Q: The target is tRNA dimethylallyltransferase from Bacteroidota.

Target sequence: MANFQISSLANKNIIKTLITIVGPTAIGKTALAIEVAKAYDTAIISADSRQFYREMAIGTAKPSRMELQAAPHFFIDSLSILDDYSAGDFEREALAKLDDLFSYKNVVVMVGGSGLFINAVCEGLDELPRPLPGIRESLNEQYKERGLTFIQEELKRKDPDYYQEVDIHNPQRIIRALEVYESTGKPFSFFRRDKSNPRPFQILKIGLNTERSVLYNRINKRVDLMMQQGLLEEVKMLIPYKKRPPLLTVGYAELFDYLDGKYTLEAAVDKIKQHTRQFAKRQITWFKKDNATHWFEPSQSTEIISFLTDTLK

Starting minibinder: MVYNPTEEEMKEALEEVKKLHPDEKDWDKLYDYFHDLLEEYYADFNDDFEEIHEIILKLVDDAL

This is the structural model for those sequences.
Amino acid sequence: MANFQISSLANKNIIKTLITIVGPTAIGKTALAIEVAKAYDTAIISADSRQFYREMAIGTAKPSRMELQAAPHFFIDSLSILDDYSAGDFEREALAKLDDLFSYKNVVVMVGGSGLFINAVCEGLDELPRPLPGIRESLNEQYKERGLTFIQEELKRKDPDYYQEVDIHNPQRIIRALEVYESTGKPFSFFRRDKSNPRPFQILKIGLNTERSVLYNRINKRVDLMMQQGLLEEVKMLIPYKKRPPLLTVGYAELFDYLDGKYTLEAAVDKIKQHTRQFAKRQITWFKKDNATHWFEPSQSTEIISFLTDTLK
Amino acid sequence: MVYNPTEEEMKEALEEVKKLHPDEKDWDKLYDYFHDLLEEYYADFNDDFEEIHEIILKLVDDAL
């Protein structure tokens, strides 16, 4: 009792660390997150936006009841599909939860595949203003009429810092920067300098990946299992809500199309597999952009724990 | 703020992909080429939970 209290007070200067575990669907992130959470006697923040919703169980591959009991989880079954929820809402709520958890834990785990939501917590959302209507269309017309050199010269004049940085042979990137300038009166480079929001905790990023054919086989088998577990019945019960944003996702959208008569059931299931494989590839592409992520195979849990122990000393 | 391409811009990019890979019939490869080009063109491209995710998938489906 007394040693715990003294140790807790003595540890107030310990750097608080958020361990993020990222990777594509079906890779095994949940199992690793639980193993890490047990090793550090800590909690898990879920950053899988499909798993927020209580009504979407089978098609989102939520952690099992036993997995949820193995460590405290937050942000699973926390919302209804009838609620509106943004990455900004998640940023605010996850940071508040982290502040609470870090008052008595030195390490917290965040696990998920929703790159925008993970970035919102780790770095914050971009502060770029909304573009004014019609400006992108006008710039595209100017580009088509006057060519690449014209928009390059406009960018050099209006945003010289970004001109030095950007691939000036990419007209879409030039037009985007000019759109920001015309919408706001400020250069795109101004908003990029204010992009990151420092966090009062260290972030250590672990990424899981494996050979693509292995991952795709896991995905295909998991879709078959979801169908056996009653995914179609789950989707049928959600028909009144099929236009709600959370239900416009892989696994649900294709089965609504089946129920609307667009596909046979077999064709819809094949599309779920196909779309899920590409979703997984996009998740990998997103997370690979972050050079700070340490990549491992899912079978390397011992090496990951050793890495964490060595890094967090 | 979202700087994703419009549906028309996505259609134009897919036409460019089809010109670069005129004989491609593999859905996964065509999708990869298309998505890679969109990421090259649009710095903050993110189709995780936006309507453009479904548009991209549908455009690839329709192209084959």

A: All structures and binding outcomes here are computed predictions for the binder and target together, not measurements.

Q: Does the binder with M1Q+Y3E retain less affinity than the start?

A: No, it is predicted to retain about the same. Both substitutions sit in the binder's opening loop. Neither version docks reliably, so there are no contacts to compare, and the start remains the incumbent.

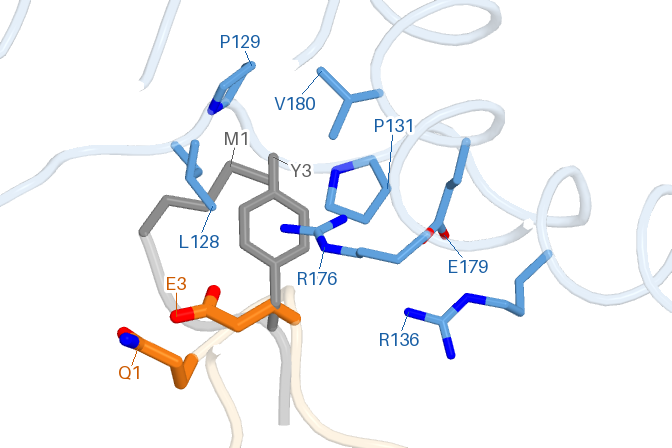
M1Q+Y3E, with old side chains gray, new ones orange, and target residues including L128, P131 and E179 blue. These views use one predicted model apiece and draw its polar contacts as dashes; the text goes by what most predictions agree on, which may be fewer bonds.

Q: Could N4E cost the binder some of its grip?

A: No, the predicted grip stays much as before. This loop amide becomes an acid, but the binder's placement remains uncertain, and the substitution is dropped.

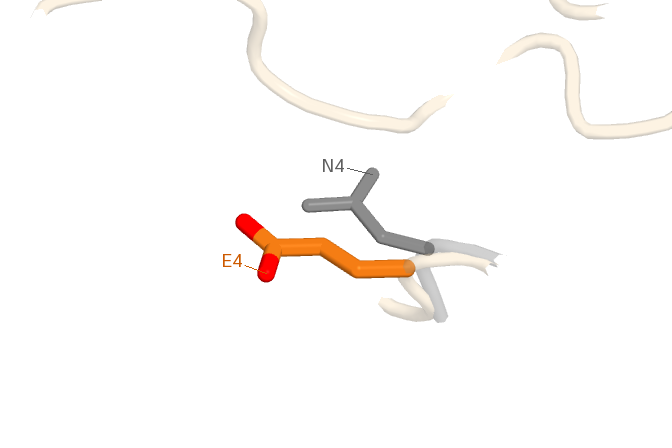
N4E, with no target residue near enough to draw.

Q: What happens to binding with D32Q?

A: Predicted binding deteriorates. The binder's second helix loses a negative charge, but without a dependable pose, contacts cannot explain the result. D32 stays.

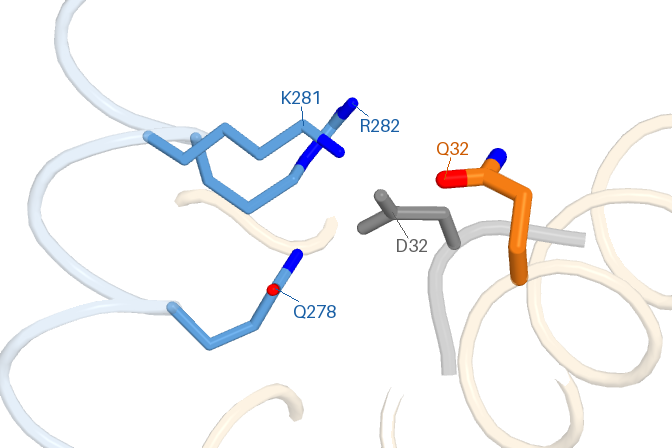
D32Q with target Q278, K281 and R282.

Q: Is E54I a gain, a loss or neutral?

A: A large predicted gain. The previously unsettled binder now docks, with I54 on its third helix resting against target L248, V250 and A253. This nonpolar patch presumably suits isoleucine much better than glutamate, whose charge is costly to shield from water. The variant becomes the incumbent.

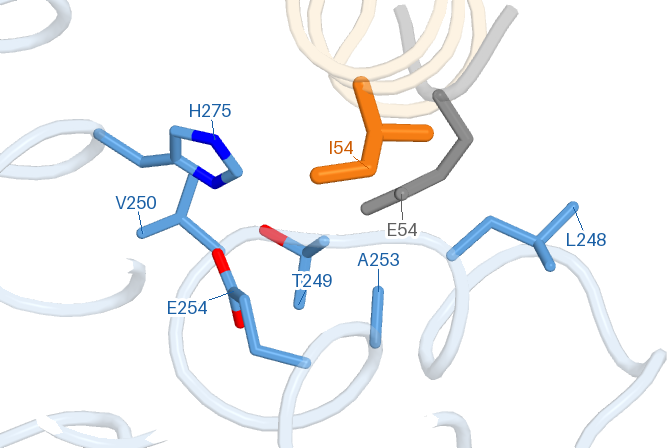
E54I with target L248, T249, V250 and A253.

Q: Does W27Q+E51M retain less affinity than the incumbent?

A: Yes, it is predicted to retain less. On the second helix, W27 lies against target Q274, H275 and Q278. Glutamine hydrogen-bonds to target K271 and Q274 but leaves H275 and Q278. On the third helix, M51 keeps glutamate's contact with target L248 and adds P245. Losing the broad ring may outweigh these additions, though either substitution could be responsible. Neither is kept.

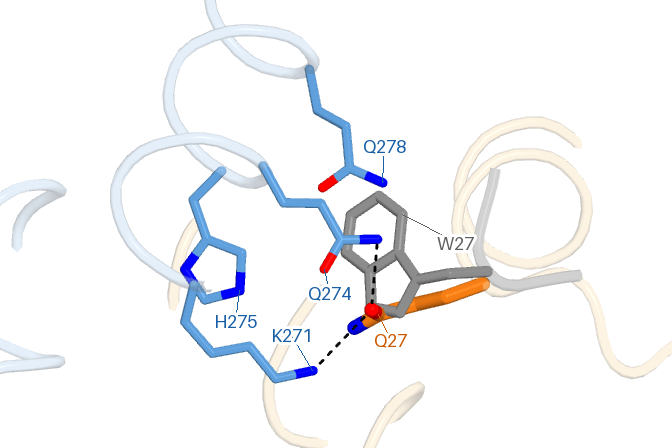
W27Q with target K271, Q274, H275 and Q278.

Q: Could E39N+D47Q loosen the grip?

A: No, the modelled grip is about unchanged. Binder E39, on the second helix, and D47, in the following loop, both surrender salt bridges to target R282. The pose shifts, and binder D32 pairs with that arginine instead, perhaps compensating. The incumbent stands.

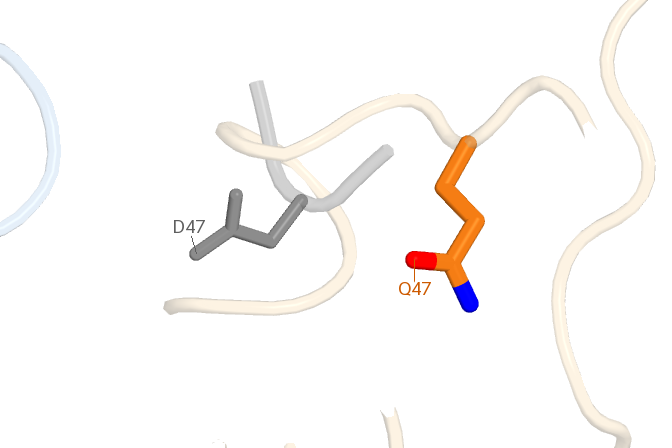
D47Q, with the old binder laid onto the new pose and no target residue close enough to draw.

Q: How does binding respond to Y41K?

A: It is expected to improve. Tyrosine and lysine both lean on target Q172 from the second helix, so that contact does not explain it. Nearby, binder D44 gains bonds to target Y162 and R173, and the binder's E39 backbone also engages R173, while binder D47 and D48 lose polar contacts. The benefit may lie in this rearrangement. Y41K joins E54I in the incumbent.

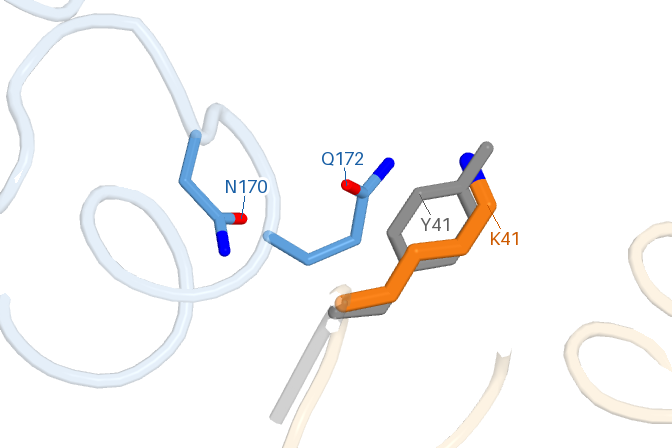
Y41K with target N170 and Q172.

Q: Label E9L+D48H as gain, loss or neutral.

A: Neutral, by prediction. On the first helix, leucine gives up E9's salt bridge to target R136 and hydrogen bond to N140, only grazing R136. Loop residue 48 moves from target W286 to L116, and binder Y3 loses contacts. The contacts do not show why these losses cost so little. Neither substitution carries forward.

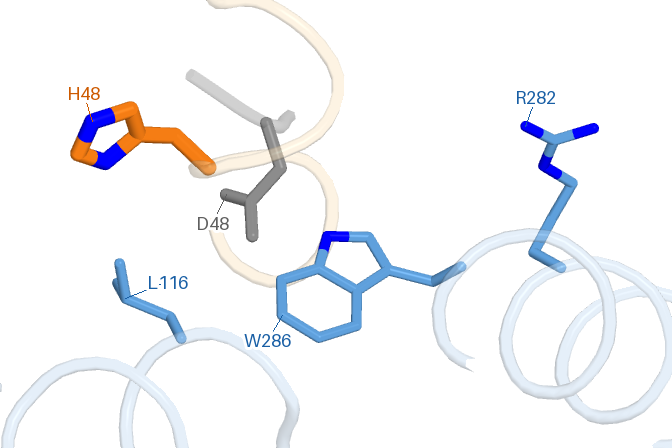
D48H with target L116, R282 and W286.

Q: Does D48N+H53D leave the binder with less affinity?

A: No, computed affinity is about the same. Residue 48 again trades target W286 for L116. On the third helix, H53 rests against target F279 and R282, whereas the shorter aspartate scarcely reaches F279. New bonds from binder D32 to target Q278 and R282 may offset that. The incumbent is unchanged.

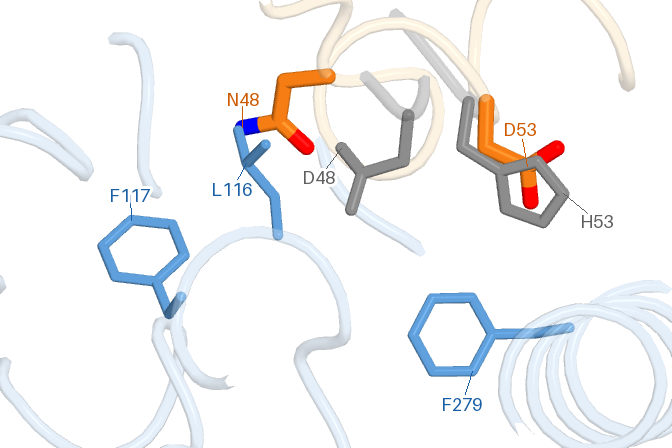
D48N+H53D with target L116, F117 and F279, the old binder laid onto the new pose.

Q: Could H35F+F49W cost some grip?

A: No, the predicted grip tightens. On the second helix, phenylalanine loses histidine's hydrogen bond to target R282 but still lies against it. On the third, F49 only brushes that arginine, while W49 meets target W286. Aromatic packing plausibly helps, as might the salt bridge binder D32 gains to target R282, but neither substitution can take sole credit. Both enter the incumbent.

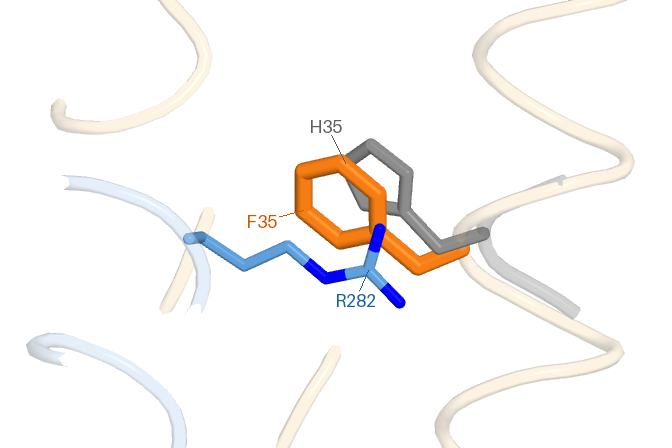
H35F with target R282.

Q: What happens when the binder carries Y3Q+L57S?

A: Binding is predicted to stay level. Binder Y3 nestles among target L128, P131, E179 and V180 and hydrogen-bonds to the P129 backbone, whereas glutamine only skims the area. On the third helix, serine keeps leucine's contact with target H275. Binder H53 and I54 also gain contacts with that histidine, possibly compensating. The pair is not adopted.

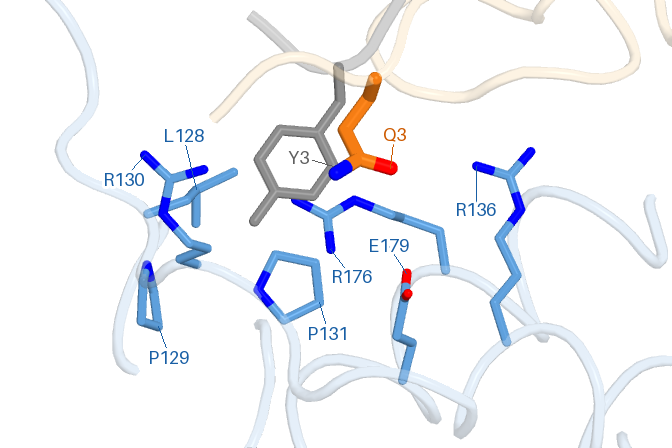
Y3Q with target L128, P131, R136 and E179.

Q: Is Y3W a gain, a loss or neutral?

A: Neutral in the prediction. Tryptophan reproduces tyrosine's packing and its hydrogen bond to the target's P129 backbone, although binder M1 loses contacts. The larger ring seems to offer no net advantage, so Y3 stays.

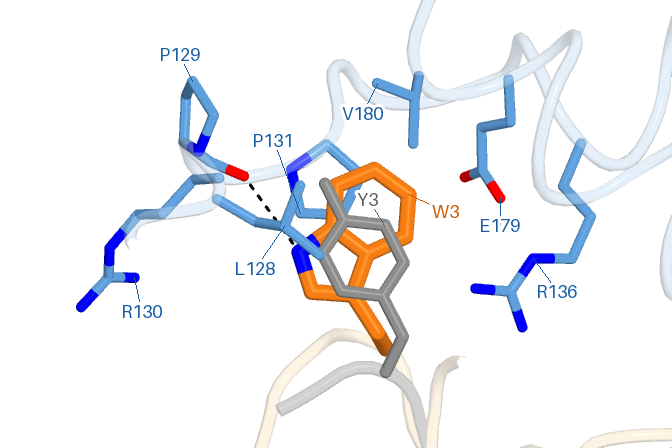
Y3W with target L128, P129, P131, E179 and V180.

Q: Does F35H+L57T retain less affinity than the incumbent?

A: No, it is expected to retain about as much. Histidine regains its hydrogen bond to target R282, and threonine, like leucine, touches target H275. This hints that W49 matters more than F35 in their joint gain, but L57T clouds the comparison. The incumbent keeps F35 and L57.

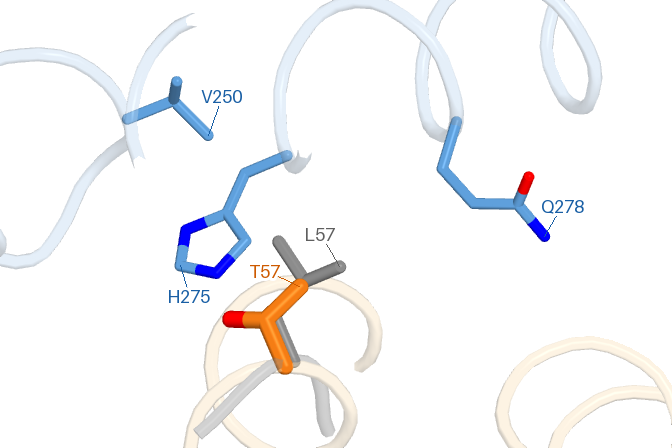
L57T with target V250, H275 and Q278.

Q: Could L57E cost the binder some grip?

A: Yes, the predicted grip loosens greatly. Glutamate still touches target H275 and adds Q278, but the pose shifts and binder M1 loses its hold on target L128, P129 and R130. Since serine and threonine are tolerated in their pairings, charge beside the nonpolar contacts of binder I54 is a likelier problem than polarity alone. L57 remains.

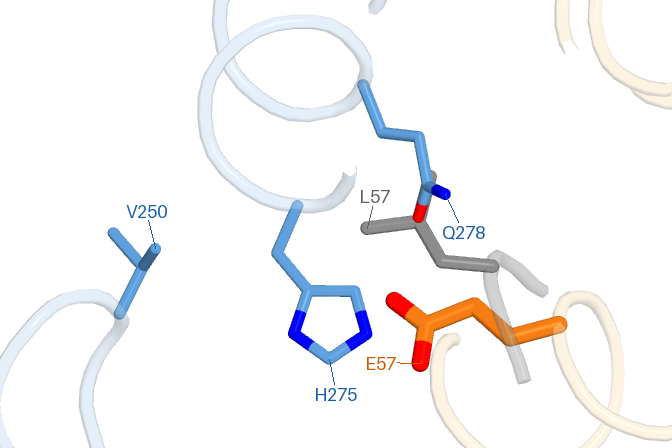
L57E with target V250, H275 and Q278.

Q: What does A43G+L57F do to binding?

A: Modelled binding stays roughly level. Loop residue 43 hardly meets target R173 as either alanine or glycine. Phenylalanine reaches beyond target H275 to V250, Q278 and F279, but binder M1 loses contacts, and binder D44 switches its salt bridge from target R173 to K289. These changes may cancel out, and the incumbent holds.

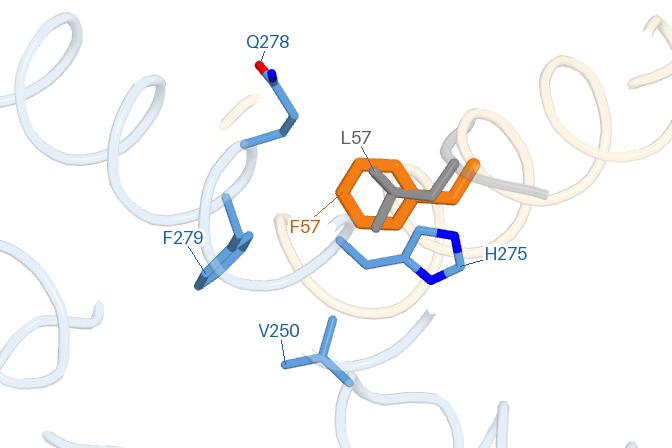
L57F with target V250, H275, Q278 and F279.

Q: How would you label M1I+N4E: gain, loss or neutral?

A: A predicted loss. M1 makes a backbone hydrogen bond with target L128 and lies along P129 and R130, while isoleucine merely touches L128. Binder residue 4 loses its backbone hydrogen bond to target R136, and binder D36, N46 and E50 lose polar contacts too. The opening loop may seat less well. N4E alone is neutral only in a binder with no settled pose, so blame cannot be assigned here. Both are dropped.

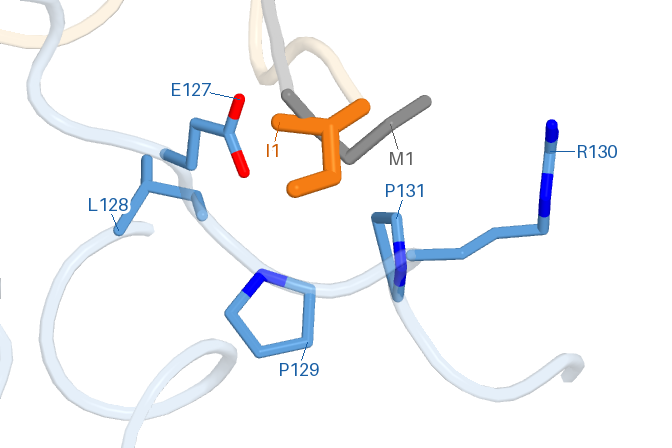
M1I with target L128, P129 and R130.

Q: Which design ranks best overall?

A: The one carrying H35F+Y41K+F49W+E54I, which is predicted to bind far better than the start, with a confidently modelled interface.

Its sequence: MVYNPTEEEMKEALEEVKKLHPDEKDWDKLYDYFFDLLEEKYADFNDDWEEIHIIILKLVDDAL

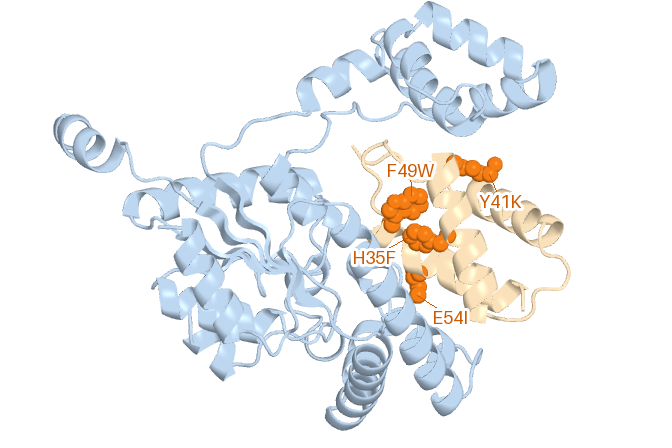
The whole final complex, with the target pale blue, the binder pale orange, and side chains that differ from the start as orange spheres.

Q: What does this target want from a binder?

A: Most clearly, the predictions favor a nonpolar side chain at binder position 54, where isoleucine meets target L248, V250 and A253. They also favor lysine over tyrosine at 41, and F35 together with W49, facing target R282 and W286.

Other binder rings spread across the modelled interface: Y3 by target P131, W27 along Q274, H275 and Q278, and F45 among L128, Y162 and F188, though position 45 is untested. Binder acids complement the target's basic residues, with D32 pairing with K281 and R282, D36 with R282, and D44 with R173.

Binder positions 3, 48 and 57 appear fairly tolerant, mostly on the evidence of paired substitutions. The predictions disfavor glutamate at 54 or 57 most strongly, and also argue against D32Q, W27Q+E51M and M1I+N4E. They favor acids where the target offers a positive partner, and uncharged side chains on and beside its nonpolar patch.